# Recognition of the helical surface of LuxU by a nanobody

A binder to this site on LuxU, a phosphorelay protein from Vibrio, faces a mixed chemical problem. The helices present leucine, isoleucine and phenylalanine side chains close to glutamates and serines. Covering the nonpolar groups releases water, but any polar group buried along with them needs a new hydrogen-bonding partner. The structures and effects on binding described here are plausible estimates from structure prediction, not measurements.

Target sequence: MELINKNKIAHLAQEIGEENVPILLDIFLSELSAYTQKLADQNLPDKIEYLKDISHALKSSAASFGADKLCAKAVDIDSKGKANCIFDEAEEVAAMRALIEETHRCYCHLMD

Starting nanobody sequence: EVQLVESGGGLVQAGGSLRLSCVASGITIENQFLAWYRQPPGNERDWVATILTVTIKYADSVKGRFTVSRDNAKNTLYLQMNSLEPEDTATYYCWDLANQIWGQGTLVTVSS

A model of the two together, with the target as the first chain:
Amino acid sequence: MELINKNKIAHLAQEIGEENVPILLDIFLSELSAYTQKLADQNLPDKIEYLKDISHALKSSAASFGADKLCAKAVDIDSKGKANCIFDEAEEVAAMRALIEETHRCYCHLMD
Amino acid sequence: EVQLVESGGGLVQAGGSLRLSCVASGITIENQFLAWYRQPPGNERDWVATILTVTIKYADSVKGRFTVSRDNAKNTLYLQMNSLEPEDTATYYCWDLANQIWGQGTLVTVSS
């Protein structure tokens, strides 16, 4: 399973034109940054609920941009949330933050 | 089958306002990466605005005049266009990233 599937980016470029890919990717990266900032916020009252919310959104957005590892993690969390599984908050938050940050860095280098 | 259907276009005088609607079927638009594009007569499609979970972005040419929103209950994306200018004349399209599907478009004509 790849961190980033470049074939998805190439397909997107064919659909909307190469010049529009950086625009859409920048929006996705802004979303990822917002997620990590919120997950790191000591004052966020329910990090598990937030984690479930962003995972639901990430299933679609991460898949579309080829962030396959991030997508797989988001699917896992969304499924567990719908099944009312008990989460280890510290472990799950740390794992998602690390994966989002790694994914974000990889796209930044790719756009470089 | 996934479909997007735009409506609300028409003829309006400069300085006027219009609200465009994009009704989705076959998908639920909640937390989806959705965009508005426009195609001026004889020109390429230009990005207008994008909405994701927490991130909303606008092209510089429409910033402050256009507002994107969605109504999850009606499965509808909106584009509120204020202070319209003749250069806003175009066919407006909504687009869904996940399925890479365009609507049919709705024509907006802004007269001077």

Each chain is numbered sequentially, without an antibody numbering scheme, and all substitutions are in the nanobody. At the start, its Phe33 in CDR1 and Trp95 and Leu97 in CDR3 cover nonpolar target residues, while CDR2 residues 53 to 55 hydrogen-bond to target Glu31. Each candidate is built on, and compared with, the best design so far, initially the starting nanobody.

1. Q32Y in CDR1 with T55R in CDR2 is predicted to bind far worse. Binder Gln32 hydrogen-bonds to target Ser60, whereas tyrosine finds no lasting partner. Arg55 reaches target Ser30 but gives up the threonine's hydrogen bonds to Glu31 and its contact with Ile27. Neighboring binder Thr53 also loses hydrogen bonds. Larger side chains seem to disturb a close polar fit, though their separate effects are unknown.

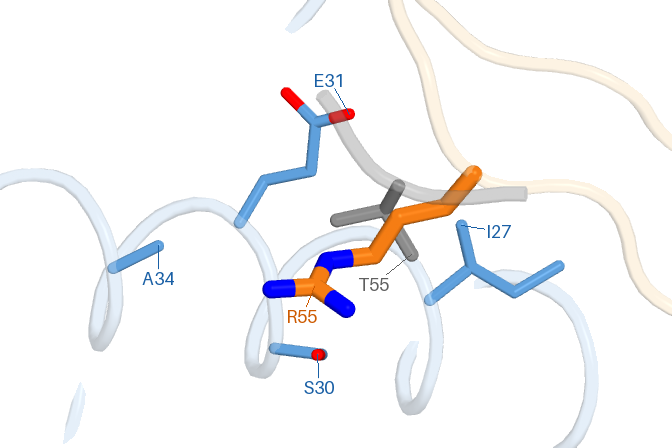
T55R is shown near target Ile27, Ser30, Glu31 and Ala34, with the old side chain gray, the new one orange and target residues blue. Only one of the repeated predictions is pictured each time, with dashes for its possible hydrogen bonds; only those that persist from model to model count as bonds in the text.

2. Combining T53R in CDR2 with L97F in CDR3 is predicted to be deleterious. Arg53 forms a salt bridge with target Asp53, but the threonine's hydrogen bonds to Glu31 and Tyr35 disappear. Phe97 leaves target Leu12, Ser64 and Phe65 for Leu24, and binder Phe33 loses Leu24 and Ile27. The new charge pair apparently cannot offset these rearrangements.

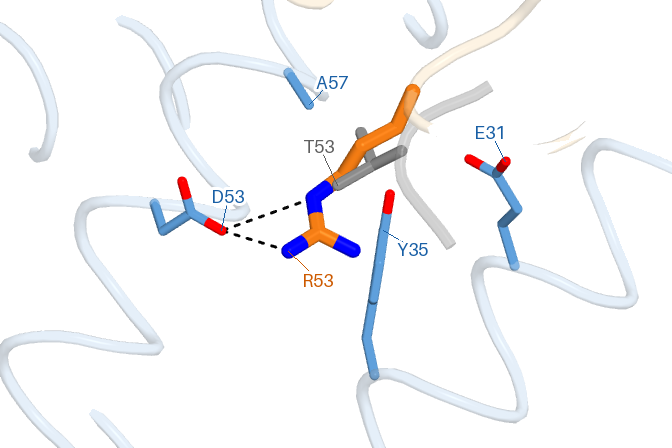
T53R is shown with target Glu31, Tyr35, Asp53 and Ala57.

3. L97A alone is predicted to destabilize the complex greatly. Alanine cannot reach target Leu12 or Phe65, although the backbone at binder positions 97 and 98 now hydrogen-bonds to Ser64. Elsewhere, binder Phe33 leaves target Ile27 and Thr53 loses its backbone bond to Glu31. In this setting, shortening the leucine seems to loosen the other loops too.

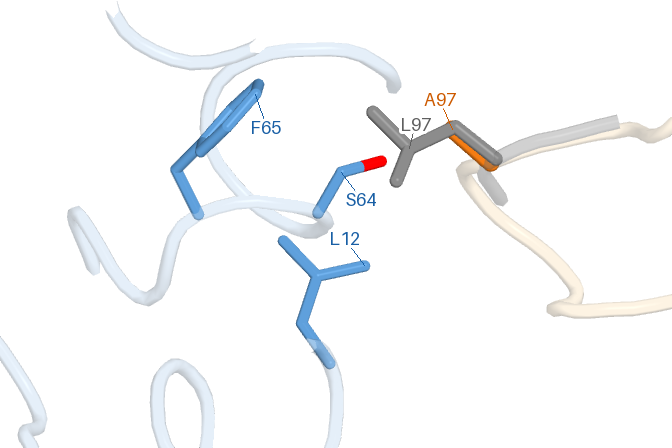
L97A is shown with target Leu12, Ser64 and Phe65.

4. The candidate carrying V54I in CDR2 and L97Q is predicted to bind much worse. Binder Ile54 keeps the backbone hydrogen bond to target Glu31 and adds side-chain contact with it. Gln97 retains the leucine's neighbors and bonds to the backbone of target Ser64. Placing an amide against target Leu12 and Phe65 may carry a desolvation cost, but this pair does not isolate it.

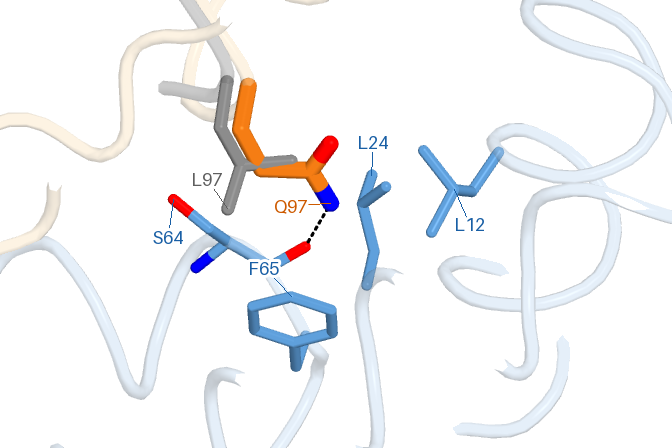
L97Q is shown with target Leu12, Leu24, Ser64 and Phe65.

5. F33P in CDR1 together with W95L in CDR3 is predicted to destabilize the complex. Proline lies against target Ser60 and Ser61, leaving the phenylalanine's partners Leu24, Ile27 and Phe65. Leu95 only grazes target Ile16, where tryptophan spans Leu12, Ile16 and Leu24. Binder Thr50 and Leu52 pick up nonpolar contacts, but probably too little to replace the aromatic rings.

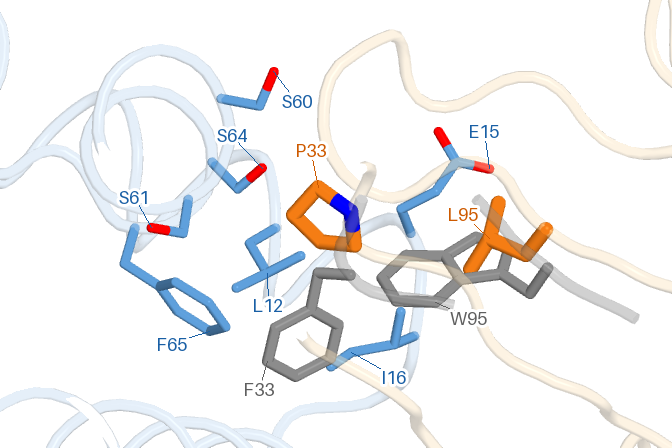
F33P and W95L are shown with target Leu12, Glu15, Ile16, Ser60, Ser61, Ser64 and Phe65.

6. On its own, V54I is predicted to bind worse. Valine and isoleucine make the same backbone hydrogen bond to target Glu31, and the extra carbon gains no new partner. The contacts do not explain the decline.

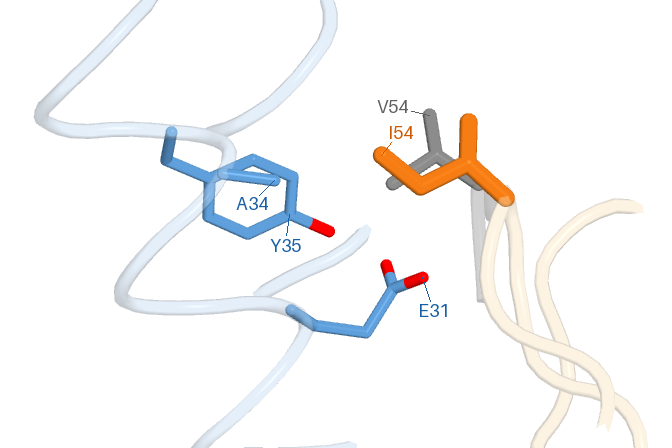
V54I is shown with target Glu31, Ala34 and Tyr35.

7. L97I is predicted to be deleterious. Isoleucine touches target Leu24 instead of Leu12, Ser64 and Phe65, and binder Gln100 loses contact with target Glu15. Since the two side chains are isomers, shape is the likely cause: branching next to the backbone changes where the nonpolar bulk can go.

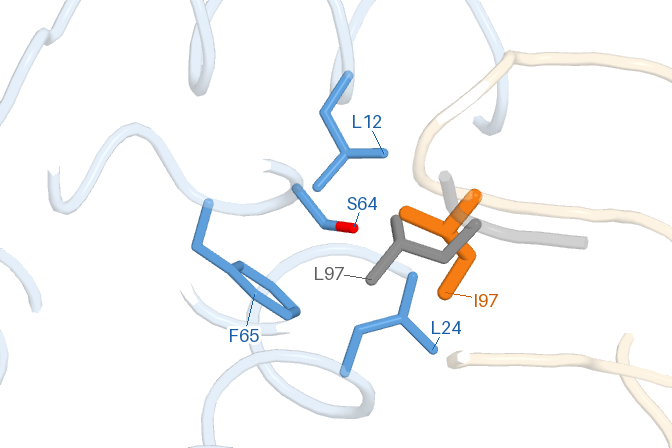
L97I is shown with target Leu12, Leu24, Ser64 and Phe65.

8. With L97Q alone, the nanobody is predicted to bind far worse. Glutamine still touches target Leu12, Ser64 and Phe65 and adds a hydrogen bond to Ser64, while binder Thr53 loses one to Glu31. This substitution could therefore account for the decline in candidate 4. The bond to serine presumably fails to repay the cost of removing water from the amide.

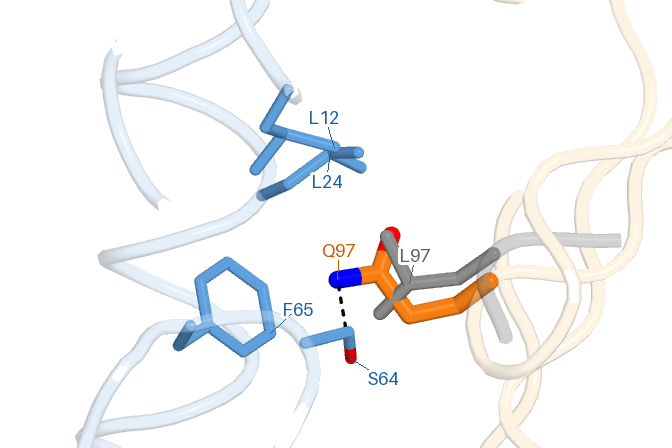
L97Q is shown among target Leu12, Leu24, Ser64 and Phe65.

9. Pairing N31F in CDR1 with A98D in CDR3 is predicted to bind worse. Binder Phe31 extends the asparagine's contact with target Ala57 to His56. Asp98 meets target Ser60 and hydrogen-bonds to Ser64, both of which alanine only brushes. However, binder Gln32 loses its bond to Ser60, and Gln100 leaves Glu15. Those losses, or partial burial of the carboxylate, may outweigh the gains.

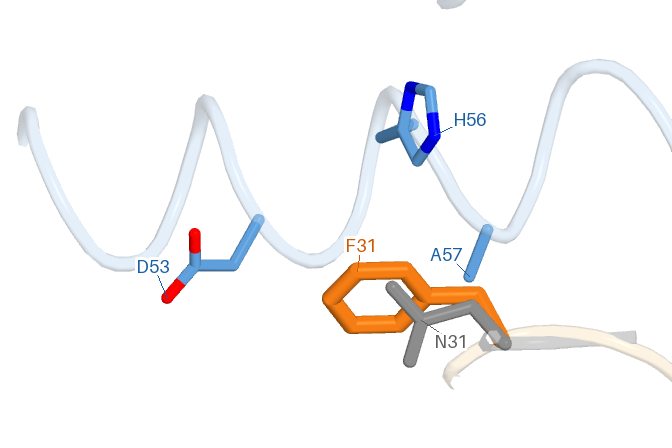
N31F is shown with target Asp53, His56 and Ala57.

10. L97N is predicted to destabilize the complex. Asparagine hydrogen-bonds to target Ser64 through both backbone and side chain but abandons Leu12 and Phe65, and binder Trp95 loses target Leu24. As with glutamine, polar bonding to the serine appears a poor exchange for the leucine's fit.

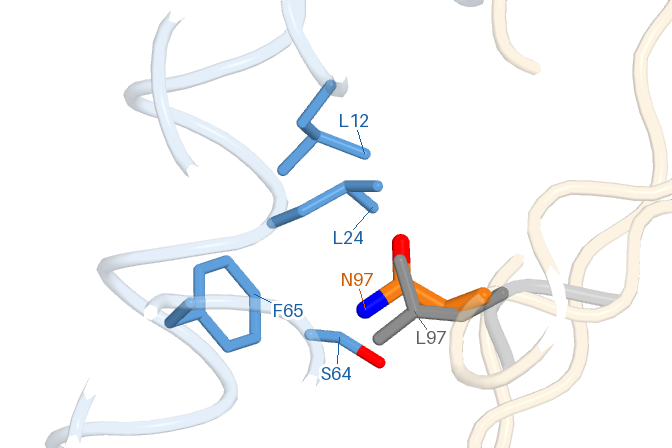
L97N is shown with target Leu12, Leu24, Ser64 and Phe65.

11. The combination of V54A and A98S is predicted to be deleterious. Binder Ala54 preserves the backbone bond to target Glu31, and Ser98 gains a hydrogen bond to Ser60. Meanwhile, binder Thr53 loses hydrogen bonds to target Glu31 and Tyr35. A shift in CDR2 may contribute, but neither substitution can be singled out.

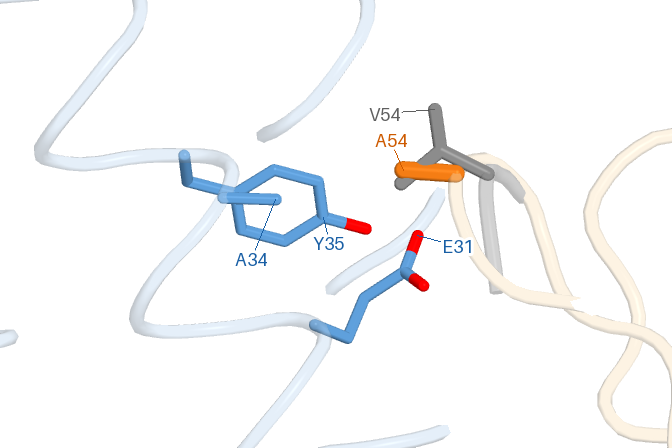
V54A is shown with target Glu31, Ala34 and Tyr35.

12. T53I is predicted to be neutral, and is not carried forward. Isoleucine cannot make the hydroxyl's hydrogen bonds to target Glu31 and Tyr35, but it keeps the backbone bond to Glu31 and rests against the target's Tyr35, Ile54 and Ala57. Nonpolar contact seems to compensate, suggesting that the hydroxyl at this position is replaceable.

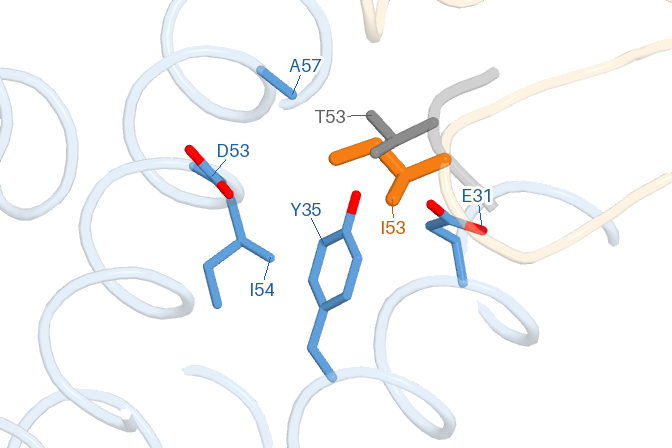
T53I is shown with target Glu31, Tyr35, Asp53, Ile54 and Ala57.

13. Making F33H and L97G together is predicted to destabilize the complex severely. Histidine keeps target Phe65 but turns from Leu24 and Ile27 to hydrogen-bond with Ser60 and Ser64. Glycine retains only a faint contact with Ser64, and binder Gln32 loses its bond to Ser60. Both substitutions withdraw cover from the target's hydrophobic patch, which probably explains the loss.

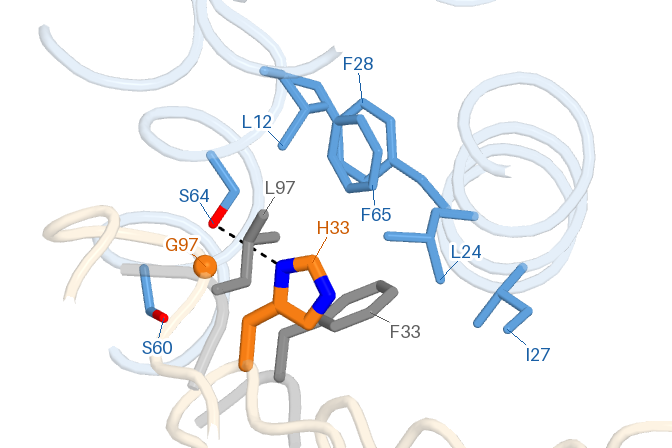
F33H and L97G are shown with target Leu12, Leu24, Ile27, Phe28, Ser60, Ser64 and Phe65.

14. Q32N in CDR1 with L52G in CDR2 is predicted to bind better, and this candidate becomes the best design so far. Both substituted positions lose contact: Asn32 lacks the glutamine's bond to target Ser60, and Gly52 scarcely reaches Glu31, against which the leucine rests. Binder Phe33, however, exchanges target Leu24 for Phe28, Glu31 and Ser61. Removing the leucine may give the ring room to settle, although the two substitutions are not tested separately.

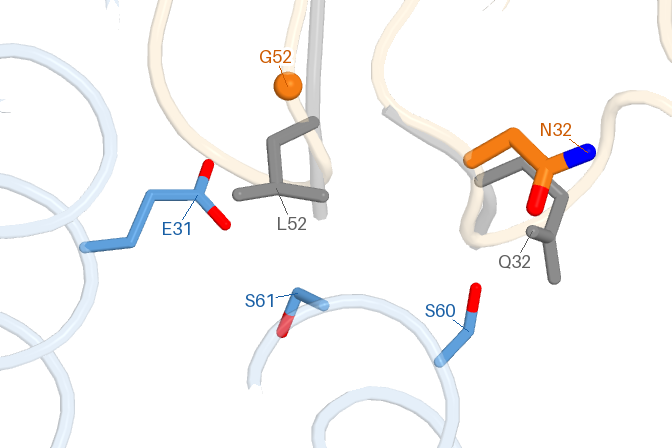
L52G and Q32N are shown with target Glu31, Ser60 and Ser61.

15. On this new background, G52T with V54P is predicted to bind far worse. Thr52 gains a hydrogen bond to target Glu31, but Pro54, having no backbone NH, loses the one valine makes. Binder Phe33 returns to target Leu24 and gives up Phe28, Glu31 and Ser61. The result fits a need for both space at position 52 and a backbone donor at 54, without separating them.

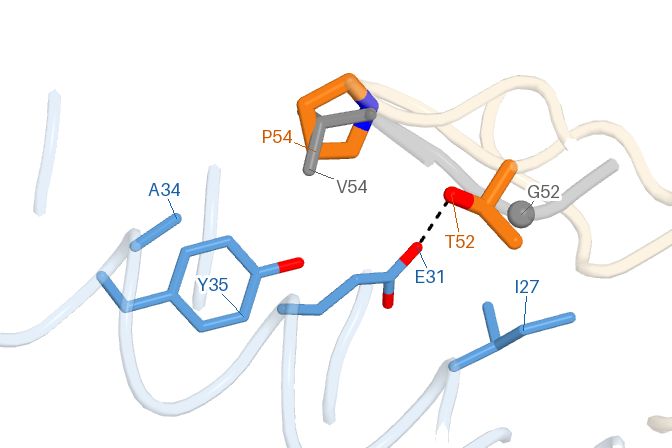
V54P and G52T are shown with target Ile27, Glu31, Ala34 and Tyr35.

16. V54I and K57R, both in CDR2, are together predicted to be beneficial and are carried forward. Binder Ile54 keeps the valine's interactions with target Glu31 and also reaches Tyr35, to which binder Thr53 no longer bonds. Arg57 stays against target Ile27 and hydrogen-bonds to Ser30, while the lysine's salt bridge to Asp26 is absent in this model. Because V54I alone is unfavorable in candidate 6, the gain may come from arginine or from the altered surroundings of position 54.

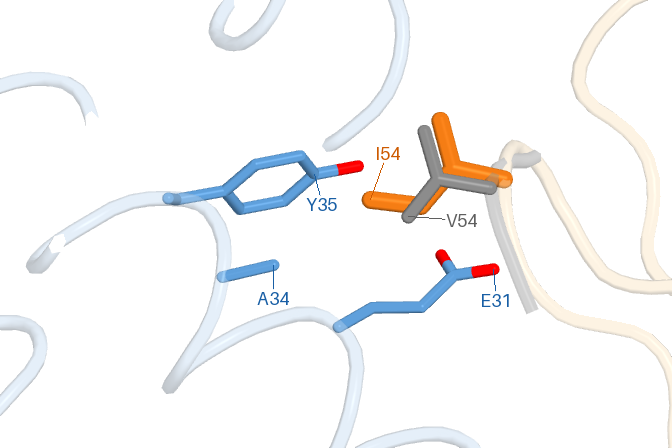
V54I is shown near target Glu31, Ala34 and Tyr35.

17. A candidate with F33I and L97V is predicted to be strongly deleterious. Ile33 retains target Ile27 and Phe65 but cannot match the ring's reach to Phe28, Glu31 and Ser61. Val97 keeps target Phe65 and trades Leu12 and Ser64 for Leu24. Polar contacts appear elsewhere, including a salt bridge from binder Arg57 to target Asp26, yet apparently do not compensate. Hydrophobicity without the matching shape seems insufficient.

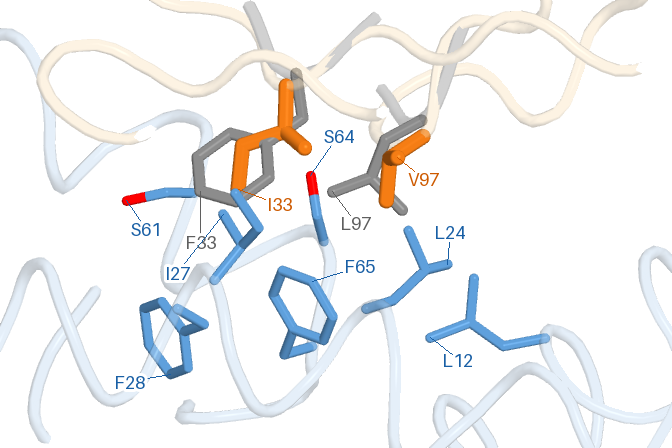
F33I and L97V are shown with target Leu12, Leu24, Ile27, Phe28, Ser61, Ser64 and Phe65.

18. L97A, now made on the design from candidate 16, is predicted to stabilize the complex and is kept. Alanine again gives up target Leu12 and Phe65 and only skims Ser64. In return, the backbone of binder Ala98 bonds to Ser64, Asn32 bonds to Ser60, and Thr53 meets target Ala57. Unlike in candidate 3, binder Phe33 keeps Ile27 and Thr53 keeps its backbone bond to Glu31. With these anchors holding, the smaller side chain may let the loops approach more closely.

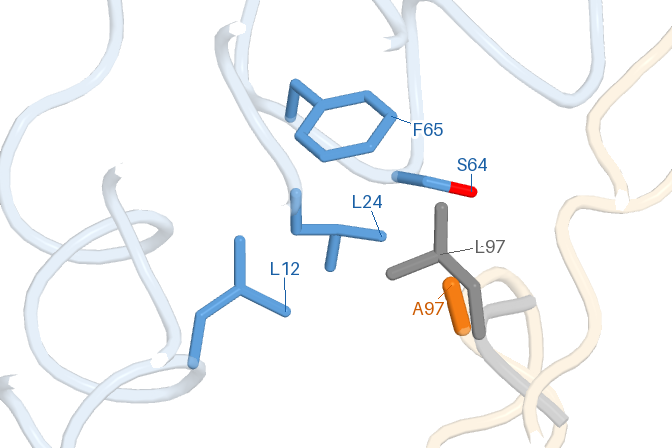
L97A is shown with target Leu12, Leu24, Ser64 and Phe65.

19. I54W with R57K is predicted to bind about as well as the best design so far, which stays unchanged. Binder Trp54 preserves the interactions with target Glu31 and Tyr35 and adds Ala34. Lys57 keeps target Ile27 but lacks the salt bridge to Asp26 and hydrogen bond to Ser30 that arginine makes in this background, and binder Thr53 leaves target Ala57. Gains and losses may cancel, or both substitutions may matter little.

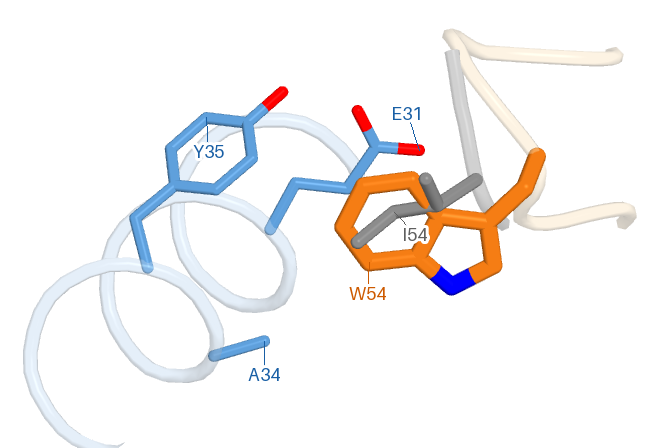
I54W is shown with target Glu31, Ala34 and Tyr35.

The best design overall is candidate 18, carrying Q32N, L52G, V54I, K57R and L97A. It is predicted to bind far better than the starting nanobody, and its interface is modelled with confidence.

Final nanobody sequence: EVQLVESGGGLVQAGGSLRLSCVASGITIENNFLAWYRQPPGNERDWVATIGTITIRYADSVKGRFTVSRDNAKNTLYLQMNSLEPEDTATYYCWDAANQIWGQGTLVTVSS

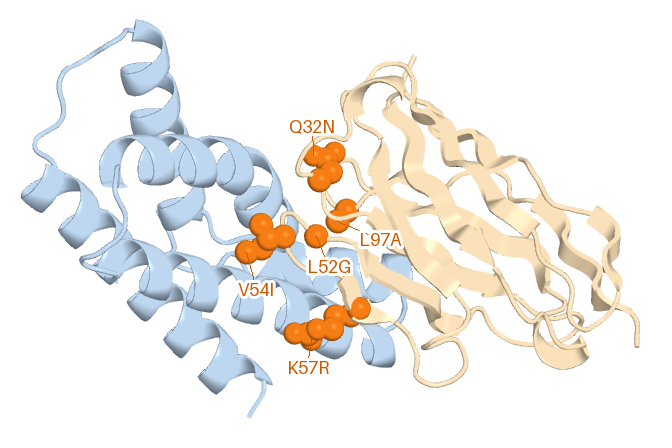
The whole final complex is shown with the target pale blue, the binder pale orange and side chains that differ from the start as orange spheres.

The predictions favor aromatic cover for the hydrophobic patch of LuxU. Binder Phe33 spans target Ile27, Phe28 and Phe65, while Trp95 covers Leu12, Ile16 and Leu24. Every candidate replacing either ring fares worse, although each carries two substitutions. Framework residues extend the cover, with Trp47 against target Ile23 and Tyr37 and Trp102 against Ile16.

They also favor a CDR2 loop that holds target Glu31 through the backbone of positions 53 to 55 and the hydroxyl of Thr55. Position 53 accepts threonine or isoleucine, and position 54 accommodates a large nonpolar side chain in the later designs. Glycine at 52, introduced with Asn32, appears to leave room for Phe33. Arg57 suits the edge of the site, laying its chain along target Ile27 and its charged tip by Asp26 and Ser30.

Near target Ser60 and Ser64, the preferred arrangement is compact, with hydrogen bonds from binder Asn32 and the Ala98 backbone. Position 97 depends on context: leucine is favored in the starting design, and alanine after CDR1 and CDR2 have changed. The predictions argue against amides or isoleucine in place of the original Leu97 and, less directly, against proline at 54 and arginine at 55. They also discourage trading nonpolar cover or the hold on Glu31 for an isolated hydrogen bond or salt bridge.